The target was a MarR family winged helix-turn-helix transcriptional regulator from an unclassified Nonomuraea: MDDSAWHIEEASLVLVEATLDAMAALGDLSVPRLRVLLAVDRHGPMNLRSLAGRLDMSLSAAGRVVDRLDTAGLLSRAPAAHSRREIRITTTPAGREVLERLRAARRQRIGQALEKLAPDDHATLVRVLRRLTEAADS

The starting design was a 63-residue minibinder: SILKELADPLREFKSRAEARLKVAGSKDAEHLKKLIARISNILSRVAKAIKKDAAEAGEDDDQ

Predicted structure:
């Protein structure tokens, strides 16, 4: 039975579940908060307009999410060095820690699934997945 | 959003699994039933997350 794509589709459910589980474990972290936190962490300091544009959010919606993350201590606002009218949004050490815990929880969930494989199968899977990722990106 | 983009492929995969279940032998049927239940659970969790996403991003009348 030629079900190669089917098996990959079924295996991908582990990844989706691991992400959903990790979000729940971090106090039910919402998708908008995660998207904002990741964008600011990855791309560095930015203003609200740039953030809203990157995430295809309205300015008011992005502002509300940033307000909640700021109140939670995960983001910080400060005037830009070049212009006091432009507010620069950055991740805090606490915000970076939340992202690291999300990544660690996700890896732990995936690792639990991988532990059920024989060592040779585990090594082979990692090697082949790297090559599959390269092929999909080309 | 990313969650909405995931829901359609998952519904399509669920539909293909349901079609296979209709013609499956008893051994495959048990696996397919478990797979369908797993996909349904994921879809429910995604729908809940989309609802939370919309409430925080859009016109949120509560908080």

The site ran along a helical face of the target, where Trp6, Leu13 and Leu20 lay among the acidic Asp3, Glu9, Glu10, Glu17 and Asp21, and continued past Val31 and Pro32 to Arg33 and Arg68. The binder covered it with two helices and a C-terminal loop. All structures were computed, and each change in binding is a prediction rather than a measurement. Every design was made from, and compared with, the current lead.

## Design 1: Ala57Leu

Ala57Leu, late in the binder's second helix, gave a predicted gain and was carried forward. Alanine had only grazed target Ala61, whereas leucine rested against target Pro32 and Ala61, with a backbone hydrogen bond to target Arg64. Binder Glu56 also gained packing against target Arg33 and a salt bridge to target Arg68. The larger side chain probably anchored this end of the helix.

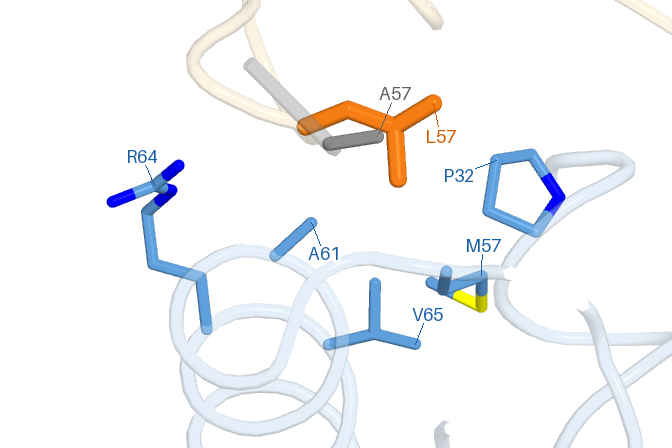
Ala57Leu near target Pro32, Ala61 and Arg64, with the old side chain gray, the new one orange and target residues blue. Throughout, dashed lines are the polar contacts of just the one model drawn; the text counts only contacts that most of the models share.

## Design 2: Leu35Phe and Ile42Asp

With Leu35Phe and Ile42Asp in the second helix, predicted affinity fell sharply. Leu35 had lain against target Trp6 and Glu10, and Ile42 against target Leu13 and Glu17. The mutant could not be placed reliably. A carboxylate beside target Glu17 or an oversized ring could be responsible, but the mutations were not separated.

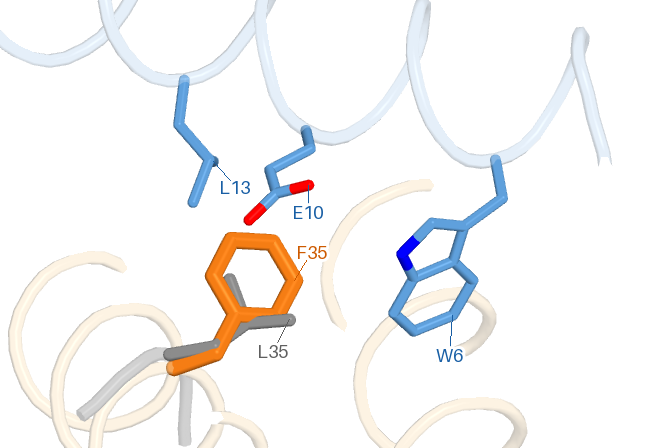
Leu35Phe with target Trp6, Glu10 and Leu13.

## Design 3: Arg20Asn

Arg20Asn, in the first helix, left predicted affinity about the same. Arginine had formed a salt bridge with target Asp3 and leaned on target Trp6, while asparagine merely brushed Trp6. Neither arginine contact appeared essential.

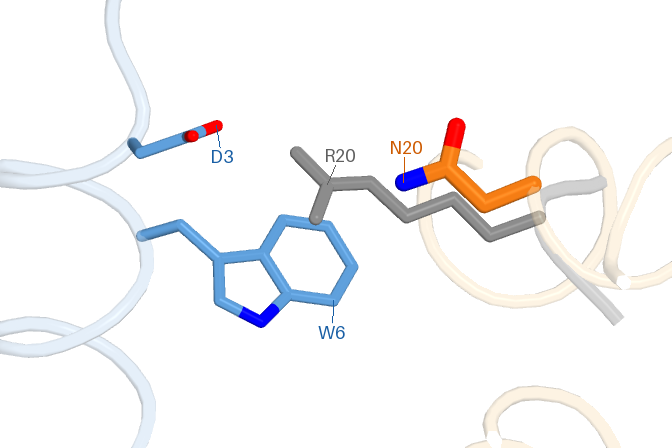
Arg20Asn with target Asp3 and Trp6.

## Design 4: Arg20Gln

Arg20Gln brought no appreciable predicted change. Glutamine, a methylene longer than asparagine, preserved the packing against target Trp6 without the salt bridge, yet that extra reach offered no evident advantage.

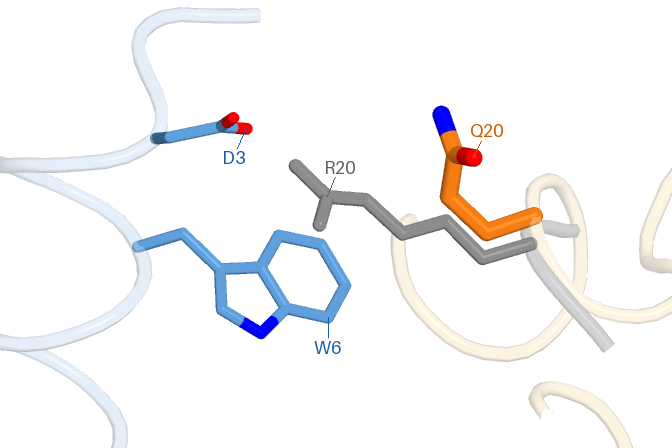
Arg20Gln beside target Asp3 and Trp6.

## Design 5: Lys52Ala

Predicted affinity held steady with Lys52Ala, in the second helix. Truncation removed a salt bridge to target Asp28 and a hydrogen bond to its backbone. Such polar pairings often contribute little where water competes for both partners, as it may have here.

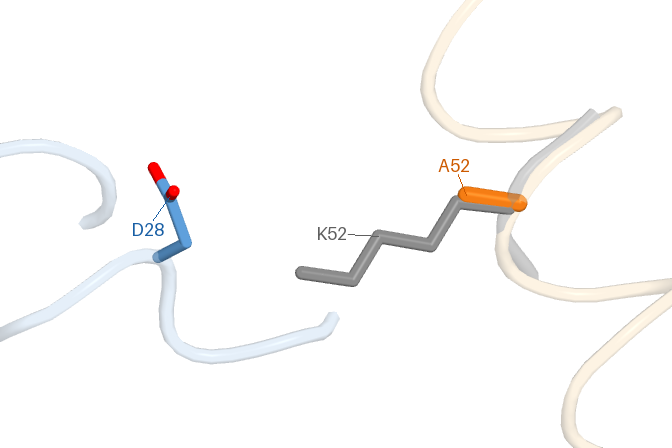
Lys52Ala with target Asp28.

## Design 6: Ile42Leu and Glu56Trp

Together, the second-helix mutations Ile42Leu and Glu56Trp produced a predicted loss. Leucine retained contact with target Leu13 and Glu17 and added Val16. Tryptophan lay against target Arg33, Val65 and Arg68, with a backbone hydrogen bond to the last, but gave up glutamate's salt bridges to both arginines and its hydrogen bond to target Ser30. Binder Leu57 also lost its bond to target Arg64. The new packing may not have repaid these losses, although either mutation could have been costly.

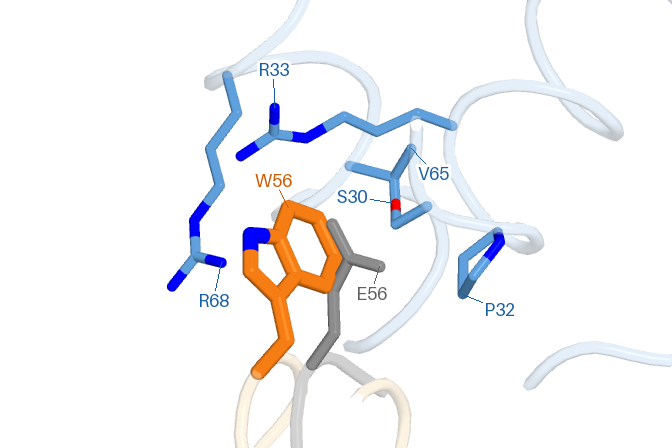
Glu56Trp among target Ser30, Arg33, Val65 and Arg68.

## Design 7: Ala49Leu

Ala49Leu, in the second helix, was expected to enhance affinity, and this design became the current lead. Alanine had made no persistent contact, while leucine just reached target Leu20 and Met23. Binder Lys52 lost its salt bridge to target Asp28. Better coverage of a nonpolar patch is a plausible cause, though such light contacts explain the gain only partly.

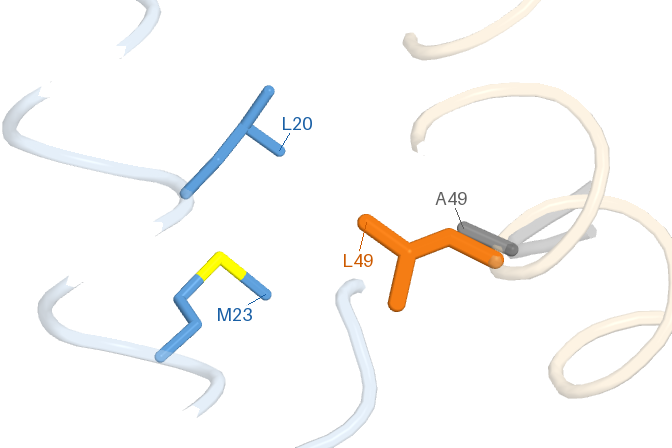
Ala49Leu with target Leu20 and Met23.

## Design 8: Asp60Ser

Asp60Ser, in the C-terminal loop, was predicted to be neutral. Asp60 had paired with target Arg68 in the starting design but had no lasting partner in the current lead, and serine found none. Binder Arg45 lost its hydrogen bond to the backbone of target Leu20 without apparent cost.

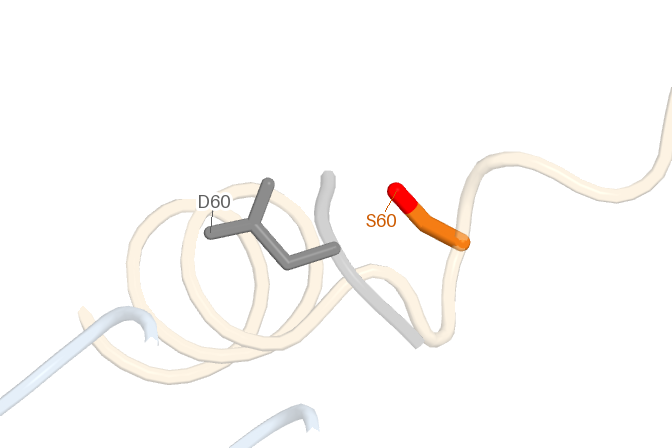
Asp60Ser, with the old binder superimposed on the new pose and no target residue near enough to draw.

## Design 9: Phe13Pro and Gln63His

Combining Phe13Pro in the first helix with Gln63His at the C-terminus caused a large predicted loss. No dependable binding arrangement emerged. Phe13 had sat against target Trp6, Glu9 and Glu10, whereas Gln63 had no stable contact. Proline, which removes the aromatic ring and disrupts helices, was the likelier cause but was not tested alone.

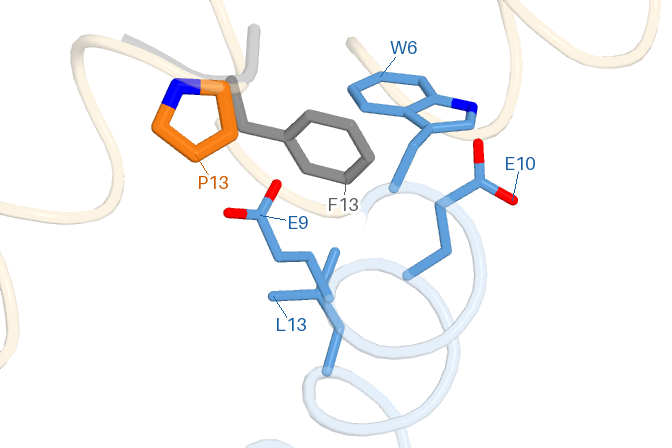
Phe13Pro with target Trp6, Glu9, Glu10 and Leu13.

## Design 10: Lys52Leu

Lys52Leu made little difference to predicted affinity. The remaining hydrogen bond to the backbone of target Asp28 disappeared, and leucine established nothing in its place. As with alanine, the lysine appeared dispensable.

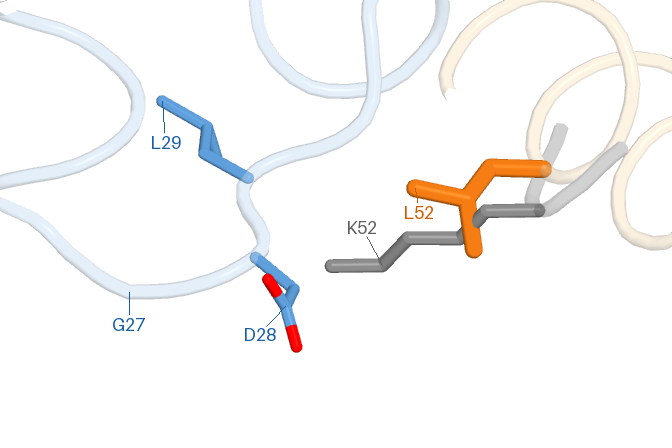
Lys52Leu near target Gly27, Asp28 and Leu29.

## Design 11: Arg20Glu

The charge reversal Arg20Glu left predicted affinity essentially unchanged. Glutamate still lay against target Trp6 but could not pair with target Asp3, suggesting that charge mattered little here.

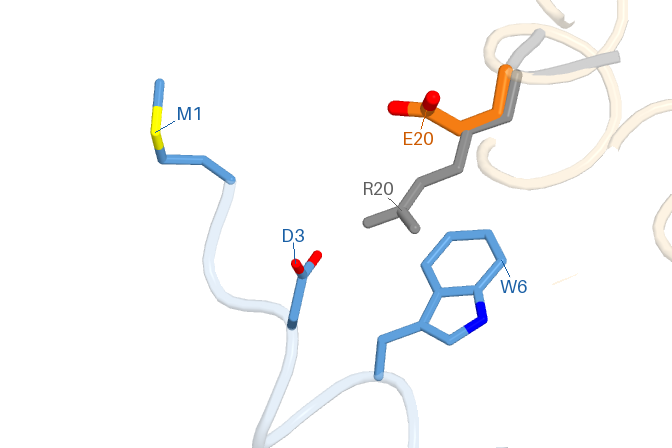
Arg20Glu with target Met1, Asp3 and Trp6.

## Design 12: Arg20Lys

Arg20Lys gave neither a predicted gain nor a loss. Lysine kept the contact with target Trp6 but, despite its charge, not the bridge to target Asp3. Binder Arg45 again lost its bond to the target Leu20 backbone. Position 20 thus tolerated neutral, acidic and basic polar residues.

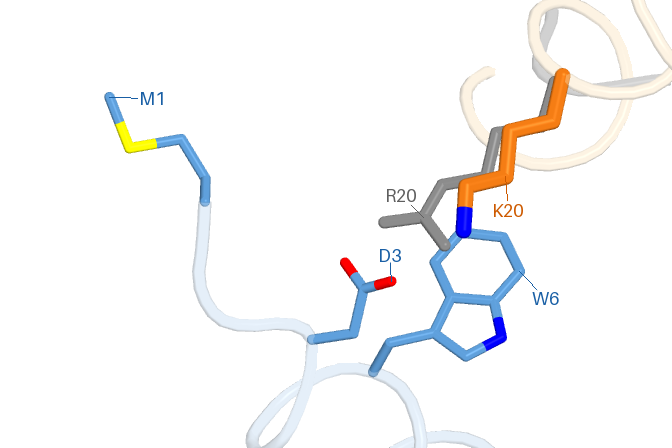
Arg20Lys beside target Met1, Asp3 and Trp6.

## Design 13: Arg45His

Arg45His, midway along the second helix, was expected to reduce affinity. Histidine still touched target Leu20 but lost the hydrogen bond to its backbone and the salt bridge to target Asp21. Because that hydrogen bond had vanished harmlessly before, the salt bridge probably mattered more. Histidine, shorter and mostly uncharged, is poorly suited to supply it.

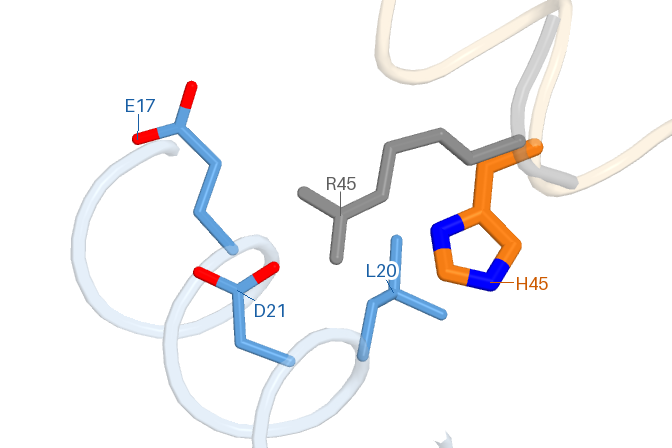
Arg45His with target Glu17, Leu20 and Asp21.

## Design 14: Asp53Ser and Asp61Pro

With Asp53Ser in the second helix and Asp61Pro in the following loop, predicted affinity rose, and both entered the current lead. Serine met target Pro32 as aspartate had, and position 61 remained without a regular partner. Elsewhere, binder Ile42 gained packing against target Val16, binder Leu49 against target Val31, and binder Glu56 against target Pro32. Glu56 ceased packing against target Arg68, and binder Arg45 lost its bond to the target Leu20 backbone. Removing charge beside a nonpolar ring or stiffening the loop may have seated the helix better, but neither mutation was isolated.

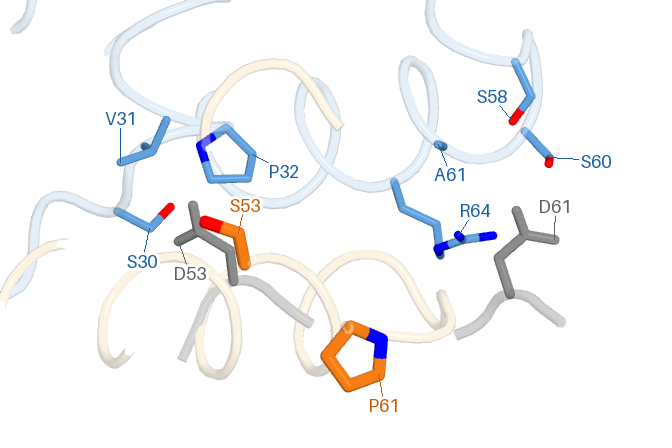
Asp53Ser and Asp61Pro with target Ser30, Val31, Pro32, Ala61 and Arg64.

## Design 15: Glu56Pro

Glu56Pro led to a steep predicted loss. Glutamate had hydrogen-bonded to target Ser30 and rested on target Pro32 and Arg33, and proline kept none of these contacts. The binder shifted, and its Leu57 lost hold of target Pro32 and Arg64. Lacking an amide hydrogen, proline probably distorted the end of the second helix.

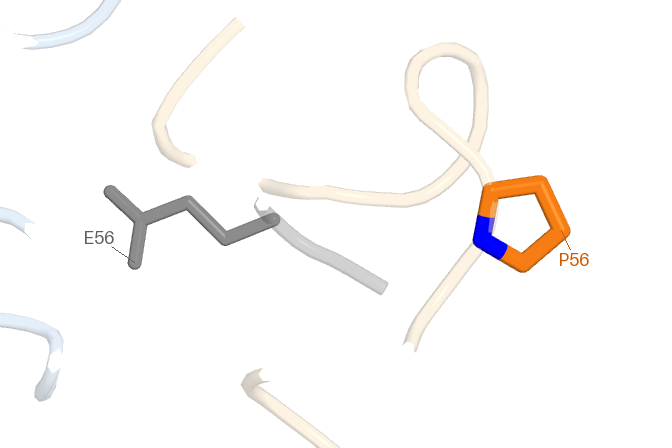
Glu56Pro, with the old binder overlaid on the new pose and no target residue within drawing range.

## Design 16: Ile42Met

After Ile42Met, predicted affinity fell. Methionine kept the contacts with target Leu13, Val16 and Glu17 and added Leu20. Binder Phe13 and Ile39 reached target Leu13, and binder Arg45 regained its bond to the target backbone, but binder Leu35 parted from target Trp6. These mostly added contacts do not readily explain the loss. Flexible methionine may cost more to immobilize than branched isoleucine.

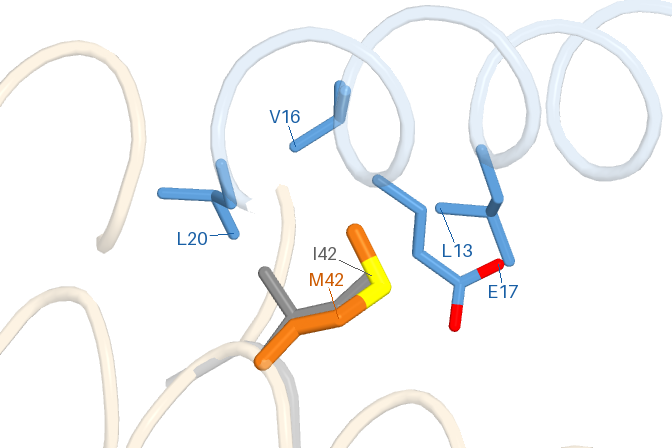
Ile42Met among target Leu13, Val16, Glu17 and Leu20.

## Design 17: Ser1Asn

Ser1Asn, at the binder's N-terminus, had no notable effect on predicted affinity. Consistent with this, neither residue engaged the target persistently.

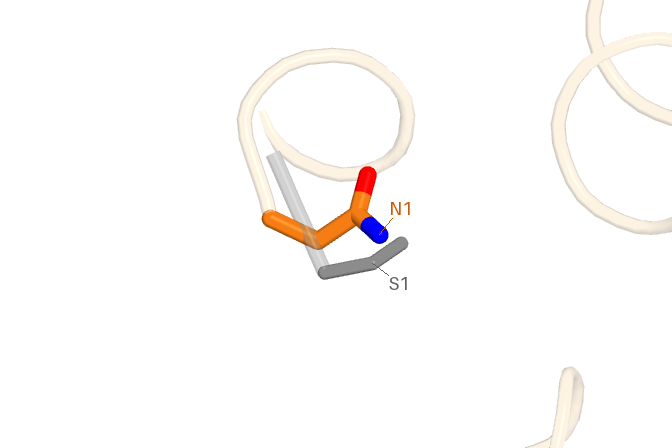
Ser1Asn, with no target residue close enough to show.

## Design 18: His31Asp and Arg45Leu

His31Asp and Arg45Leu, both in the second helix, were expected to reduce affinity greatly. Aspartate lost histidine's hydrogen bond to target Glu10, which may also have repelled it. Leucine stayed against target Leu20 but could not pair with target Asp21, and binder Ile42 slipped off target Val16. Each mutation deprived an acidic target residue of a partner, and their shares of the loss were unresolved.

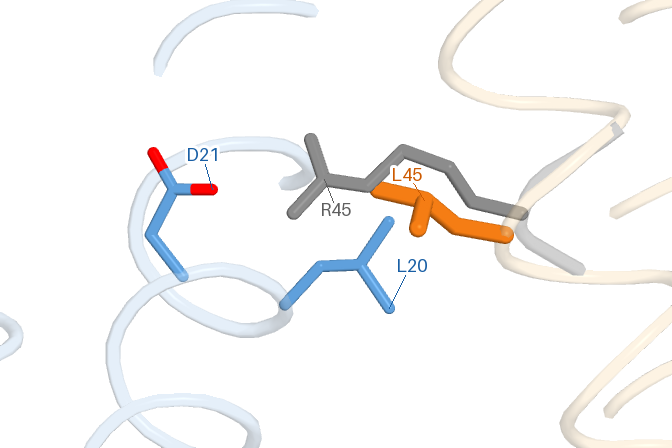
Arg45Leu with target Leu20 and Asp21.

## The final design and the target's preferences

Design 14, carrying Ala49Leu, Asp53Ser, Ala57Leu and Asp61Pro, was the best overall, with a confidently modelled interface and a large predicted gain over the start: SILKELADPLREFKSRAEARLKVAGSKDAEHLKKLIARISNILSRVAKLIKKSAAELGEDPDQ

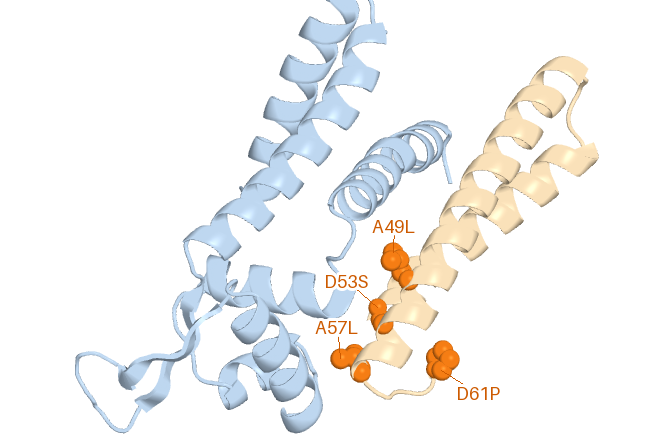
The final complex, with the target pale blue, the binder pale orange and side chains that differ from the start as orange spheres.

The predictions favored a nonpolar binder face bordered by complementary polar groups. Leucine was preferred to alanine at position 49, by target Met23 and Val31, and at 57, on target Pro32. Isoleucine was preferred to methionine at 42, over target Leu13 and Val16. A long, positive side chain at 45 suited target Asp21, and glutamate at 56 suited target Ser30 and Arg33. Support for binder Phe13 and Leu35 around target Trp6, for binder His31 beside target Glu10, and for binder Ser53 and Pro61 came only from paired mutations.

Binder positions 1, 20, 52 and 60 tolerated every substitution tried. The predictions argued against proline at helical contact positions and against removing the positive charge at 45. Less certainly, they disfavored aspartate at 31 or 42, facing the acidic target helix, and bulky aromatic rings at 35 or 56.